Engineer: The target is Translin from Octopus bimaculoides: MAHESDLTLMFASFQKYLDSEREIREKIREAVNDLEDTAREVLTLLQSIHQVENHERVPEICEKAKGYFSKIKEQYANIASKVPDNQFYRFHDHWRFVTQRLSFLAAFLFYLQYHGLICYEDTAEMLGLRVDRKHGFHLDLEDFLMGLLQLATELVSDKSC

The starting design is a 72-residue minibinder: SRRRRERLDELVRKLKDYIYELIRLIHEFEDSHSDHHDHHGPEHHKKLLIRMAETAEKIKDALKEIIREVRY

In silico complex, binder last:
Amino acid sequence: MAHESDLTLMFASFQKYLDSEREIREKIREAVNDLEDTAREVLTLLQSIHQVENHERVPEICEKAKGYFSKIKEQYANIASKVPDNQFYRFHDHWRFVTQRLSFLAAFLFYLQYHGLICYEDTAEMLGLRVDRKHGFHLDLEDFLMGLLQLATELVSDKSC
Amino acid sequence: SRRRRERLDELVRKLKDYIYELIRLIHEFEDSHSDHHDHHGPEHHKKLLIRMAETAEKIKDALKEIIREVRY
């Protein structure tokens, strides 16, 4: 009797834990989807620069793209609010690829405005991400580097420029 | 020009190799740092940091060269 009651309580507790974990992942996925939609808008905007009719409009397009980054900061803060303390790397795969793309977009925007190469710290600042992994939601260095590779590909593509 | 495009293609290939090398070094450094059974000493970690810095410099140089070549 008490033995069966103890097992029932243990299984109920385990099930509650599994339900909580699934809910966390679902909330993260939803928040990441919003960020991915925003990243797609910025990508479409910046890639329009390759169209001949937009050659004179590069400053205008860059200002419009820059305006998205305050929203991106808010979206990362929202994702960060869903991630349990000290569990960044556990859930990192959810935002790994969008972060690589946004690192690329920040680098591309910087290139278009300043004709130079953005650094890691400025990329993190543009995205509203920390550089110190100990204290929060940070820019993963691998994601930044893969973003730079995407920049290089963009600059030489097309077939090109 | 075809020479410019060939130069750019080579720079991108080198950049890709350097980036993957740096990622490998980062993983090695993180593994040795977070493992409680790490038998490597401070000299090993210093050697990794030096190699990482050298590779990062190559990445920076390749990207700056790509930017310069695309501009002209």

How does it sit on the target?

Analyst: It has two helices joined by a loop, and the model cannot place it with any certainty. All structures here are computed, so every effect on binding is a prediction rather than a measurement. Each trial is compared with the template, the best design so far.

Engineer: What does I67F do, in the binder's second helix?

Analyst: It is predicted to bind far better and becomes the template. The binder now settles into place, with F67 against the target's Y111, G116, L117, L151 and L155. The broad ring probably fills this hydrophobic patch better than isoleucine can.

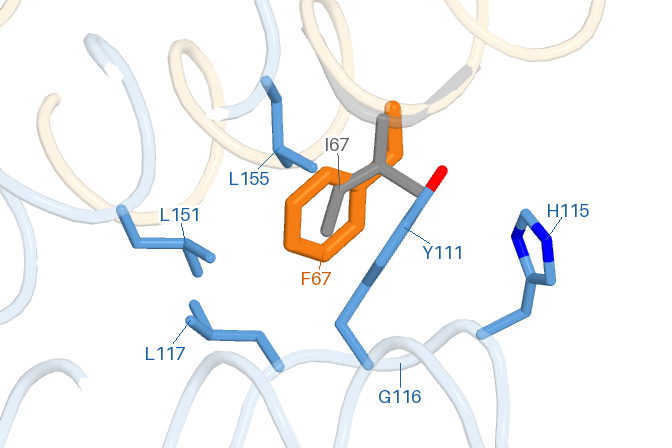
I67F, with the old side chain gray, the new one orange, and target residues including Y111, L117 and L155 blue. In every panel, a dashed line is a polar contact in that particular model; only those that persist from model to model count as bonds in the text.

Engineer: And L63R, a turn earlier?

Analyst: It comes out far behind in the prediction. L63 rests on the target's L117 and L148, whereas arginine leaves the binder without a reliable placement. Burying a charge between leucines is the likely cost.

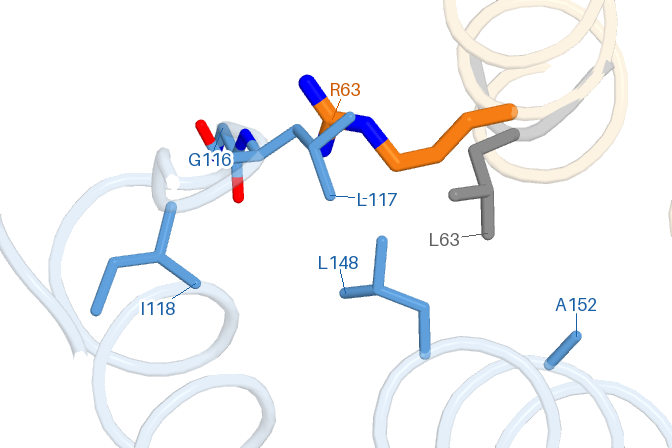
L63R laid onto the earlier design's pose, near target L117, L148 and A152.

Engineer: What about L8D, in the first helix?

Analyst: It is predicted to impair binding. Both side chains touch the target's V156, but charged aspartate is presumably a poorer partner for valine.

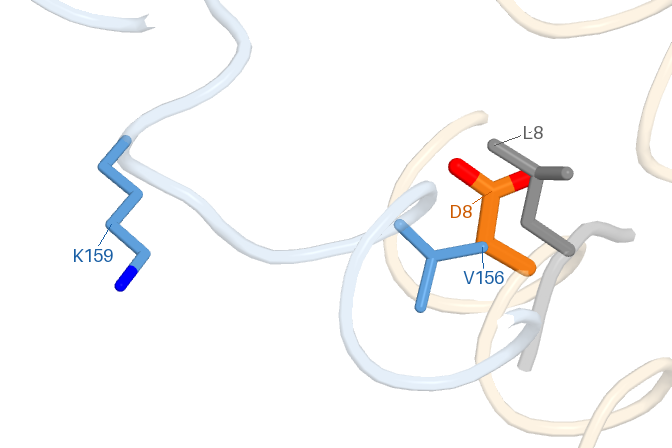
L8D beside target V156 and K159.

Engineer: D35N, in the connecting loop?

Analyst: Predicted binding is about the same, so the template stays. Neither residue keeps a contact with the target, which may be why the charge matters little.

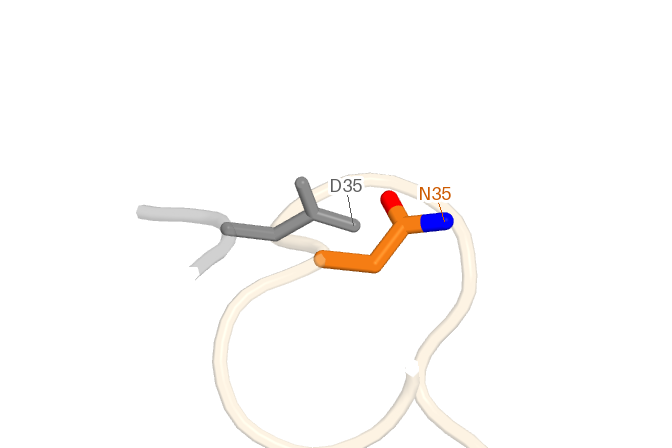
D35N, with no target residue close enough to draw.

Engineer: How does I23V+F67E fare, with an edit in each helix?

Analyst: It is far less likely to bind, by the model. In the template, I23 meets the target's E142 and F67 covers the hydrophobic patch; the variant has no dependable pose. I suspect the charge at 67, though the trial doesn't separate the edits.

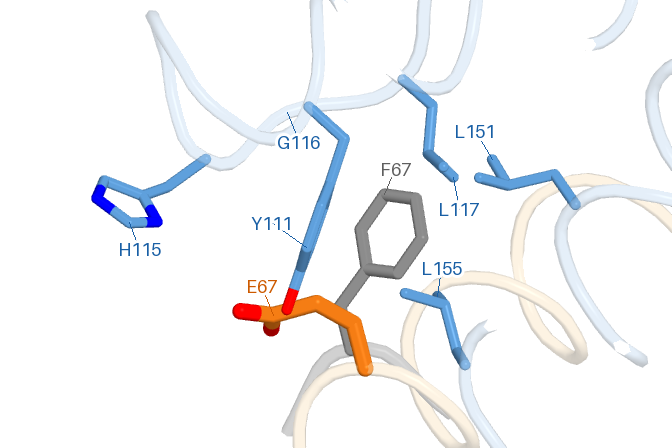
F67E with target Y111, L117, L151 and L155.

Engineer: What does L15V do in the first helix?

Analyst: It comes out ahead in the prediction and is carried forward. Leucine touches the target's L149, while valine also meets A152. The binder's V12 and L63 gain that alanine too, and I19 reaches target L148, suggesting that a smaller side chain lets the helices sit closer.

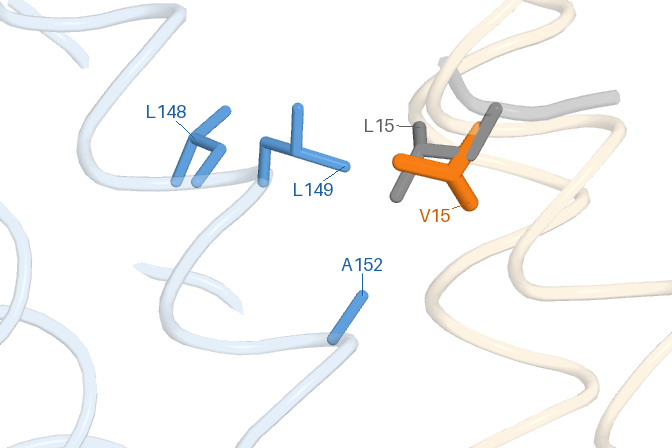
L15V near target L148, L149 and A152.

Engineer: And I19L+H27Y, along the same helix?

Analyst: The pair is predicted to bind far worse. I19 lies on the target's L145, L148 and L149, and H27 hydrogen-bonds to its E142. With the edits, the placement becomes uncertain. Either the altered branching or the larger ring could be responsible.

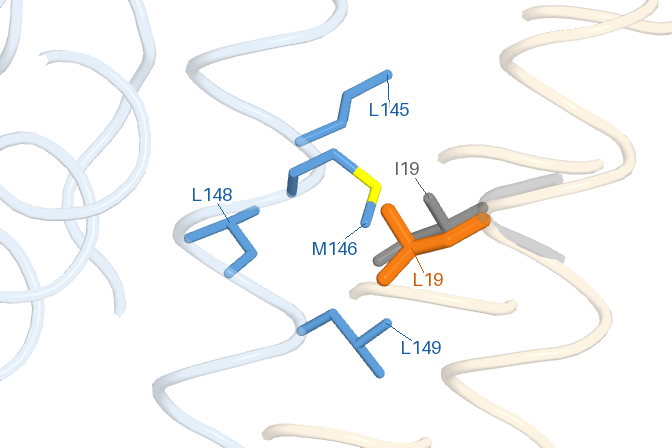
I19L with target L145, M146, L148 and L149.

Engineer: K60Q, in the second helix?

Analyst: The prediction hardly moves, and K60 stays. Both residues lean on the target's L117, a contact that apparently needs no charge.

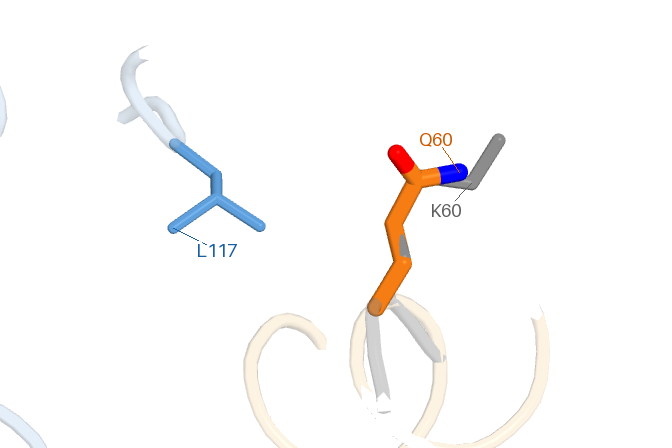
K60Q beside target L117.

Engineer: What happens with L63W?

Analyst: It is predicted to impair binding greatly. Tryptophan keeps the target's L117 and A152 but trades L148 for L151 and L155. Meanwhile, binder V15 and I66 lose A152, and K60 loses L117. The bulky double ring may prop the surfaces apart.

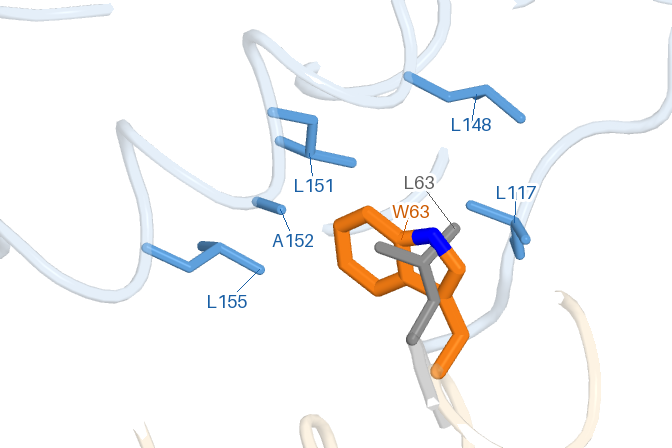
L63W among target L117, L148, L151, A152 and L155.

Engineer: How about I19V?

Analyst: It comes out level in the prediction, so I19 remains. Valine keeps the target's L145 and gives up L148 and L149, while binder I23 picks up target M146, perhaps compensating.

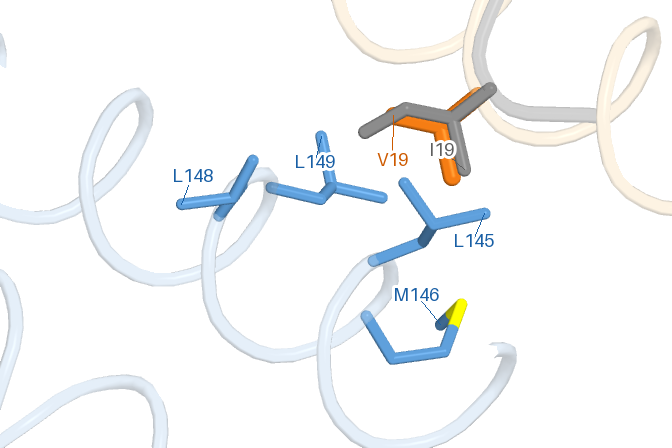
I19V near target L145, M146, L148 and L149.

Engineer: And F67L?

Analyst: That design is predicted to bind far worse. Leucine reaches most of the same patch but misses the target's L151, and binder K60 comes off target L117. Hydrophobicity alone seems insufficient without the ring's size and flat shape.

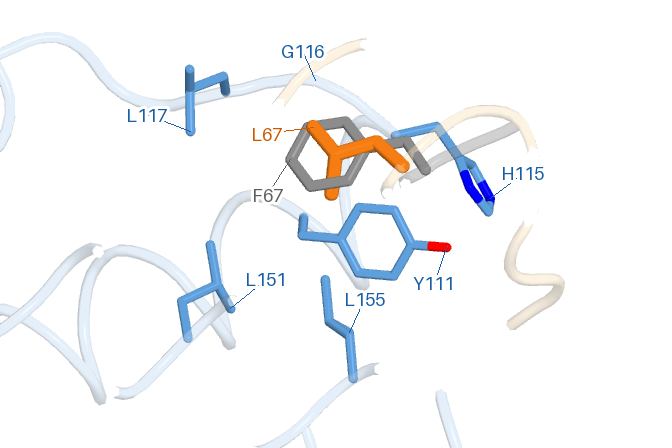
F67L with target Y111, L117, L151 and L155.

Engineer: What of I66K+R71Q, toward the binder's C terminus?

Analyst: It falls far behind in the prediction, with no clear pose. I66, in the second helix, sits on the target's A152 and L155, while R71 in the tail has no lasting contact. That points to lysine's charge on a nonpolar surface, although neither edit is isolated.

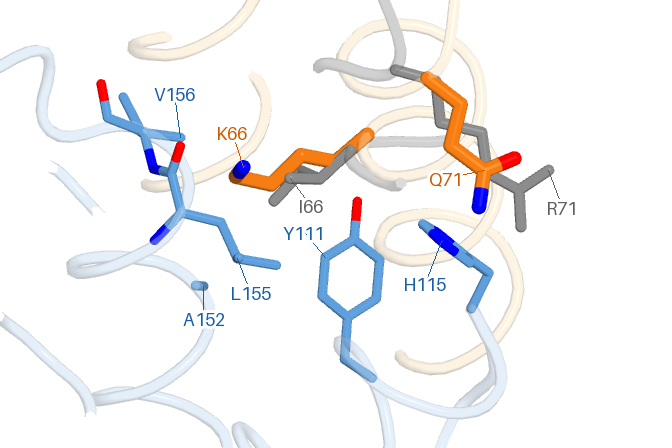
I66K+R71Q laid onto the earlier design's pose, near target Y111, A152 and L155.

Engineer: And I66F?

Analyst: By the model, it is much less likely to bind. Isoleucine's fit against the target's A152 and L155 gives way to an uncertain placement. Phenylalanine is also nonpolar, so size or shape is the probable trouble.

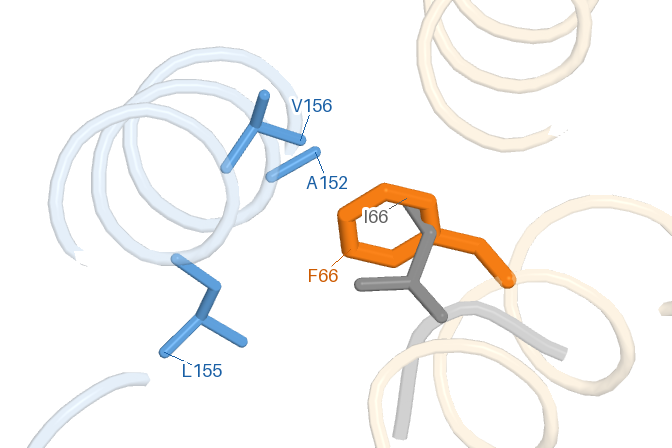
I66F beside target A152, L155 and V156.

Engineer: What does H27R do?

Analyst: It is predicted to improve binding and joins the template. Histidine's hydrogen bond to the target's E142 becomes a salt bridge, and binder I23 gains target M146. Arginine's reach and positive charge plausibly suit the glutamate.

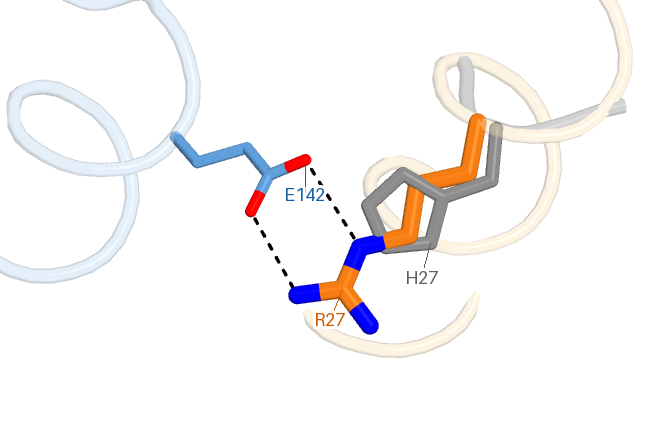
H27R beside target E142.

Engineer: How does F67Y fare?

Analyst: It is predicted to bind worse. Tyrosine keeps the target's Y111 and L155, adds H115 and hydrogen-bonds to the G116 backbone, but loses L117 and L151. Satisfying the hydroxyl may pull the ring off those leucines.

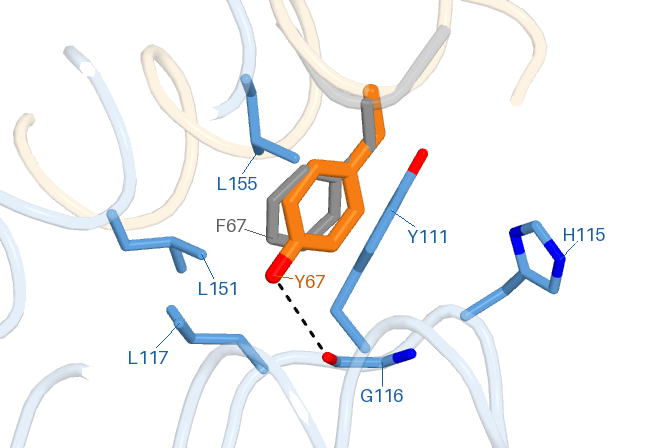
F67Y with target Y111, H115, G116, L117 and L151.

Engineer: What about V12E+L63F, one in each helix?

Analyst: The pair comes out ahead in the prediction and becomes the template. V12 touches the target's A152 and V156; glutamate keeps V156 and hydrogen-bonds to T153. F63 retains leucine's partners, target L117, L148 and A152, and adds L151. Binder F67 loses L151, and K60 slips away from L117. Phenylalanine may fit where tryptophan is too large, but either edit could supply the gain.

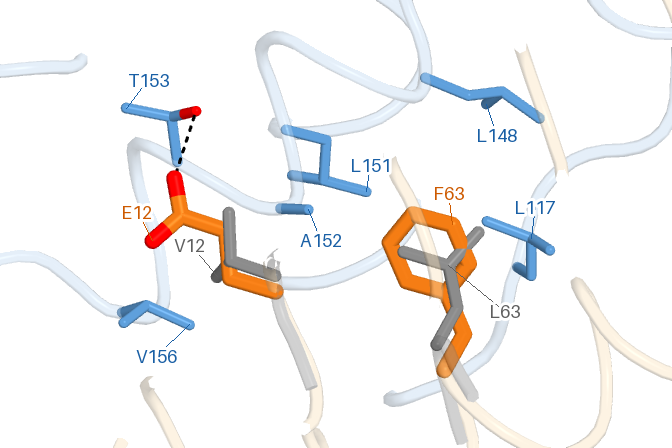
V12E+L63F with target L117, L148, L151, T153 and V156.

Engineer: R5Q+E30N, at opposite ends of the first helix?

Analyst: Predicted binding is essentially unchanged, and neither is kept. Glutamine preserves R5's hydrogen bond to the target's V156 backbone, though not its packing. N30 loses the salt bridge to target R133 but also removes a negative charge near target E142, so the effects may cancel.

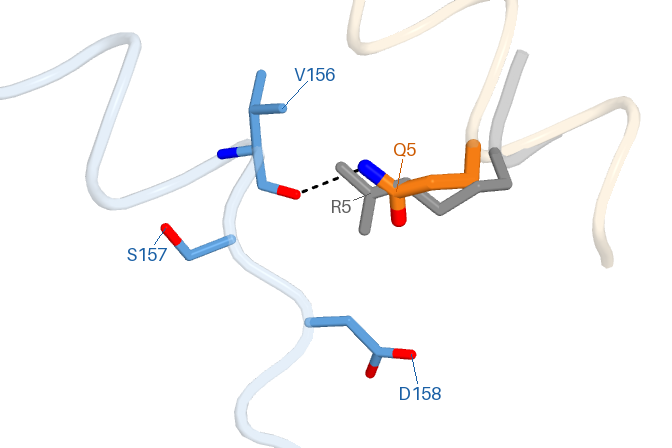
R5Q near target V156, S157 and D158.

Engineer: And E30N+K60Q?

Analyst: It roughly ties in the prediction, leaving the template as it is. The bridge to target R133 goes, and residue 60 only grazes target L117 either way. Neither binder charge looks essential.

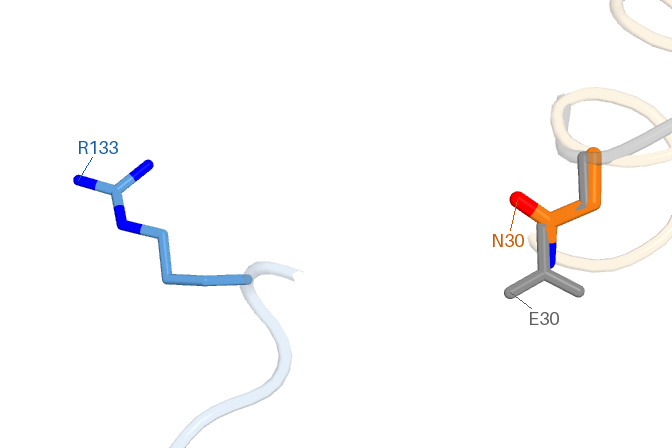
E30N beside target R133.

Engineer: What does I26N do, in the first helix?

Analyst: It is predicted to bind about as well and isn't adopted. Asparagine touches the target's L141 as isoleucine does, and binder E12 gains target A152. This spot seems to tolerate a polar residue.

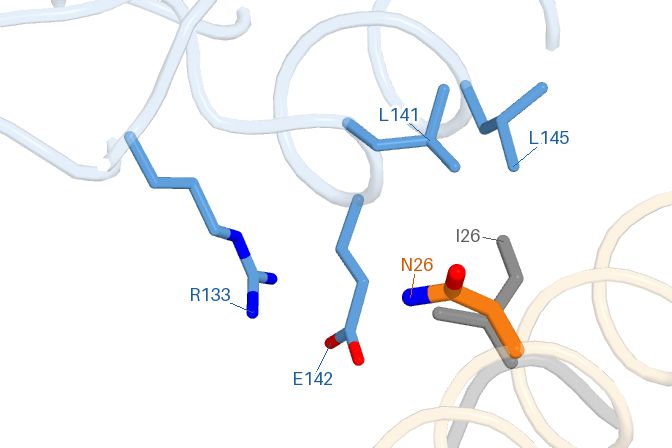
I26N with target R133, L141, E142 and L145.

Engineer: Which design is best overall?

Analyst: The one carrying V12E+L15V+H27R+L63F+I67F, predicted to bind far better than the start, with a confidently modeled interface: SRRRRERLDELERKVKDYIYELIRLIREFEDSHSDHHDHHGPEHHKKLLIRMAETAEKIKDAFKEIFREVRY

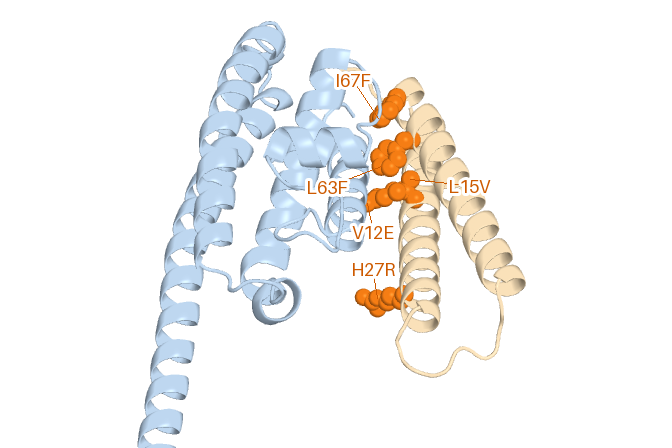
The whole final complex, with the target pale blue, the binder pale orange and side chains that differ from the start as orange spheres.

Engineer: So what does this target want from a binder?

Analyst: The predictions favor closely fitted nonpolar side chains over its leucine-rich face. On the binder's second helix, that means phenylalanine at 67, isoleucine at 66, and leucine or phenylalanine at 63, the latter seen only alongside E12. On the first, they favor leucine at 8, a small valine at 15, and isoleucine or valine at 19. Polar partners flank this core: arginine at 27 pairs with target E142, and glutamate at 12 may help through target T153. Binder positions 5, 26, 30, 35 and 60 tolerate the edits tried.

The predictions argue against aspartate at 8, arginine at 63, and probably charge at 66 or 67. They also disfavor nonpolar or aromatic residues that seem to fit poorly: tryptophan at 63, phenylalanine at 66, and leucine or tyrosine at 67.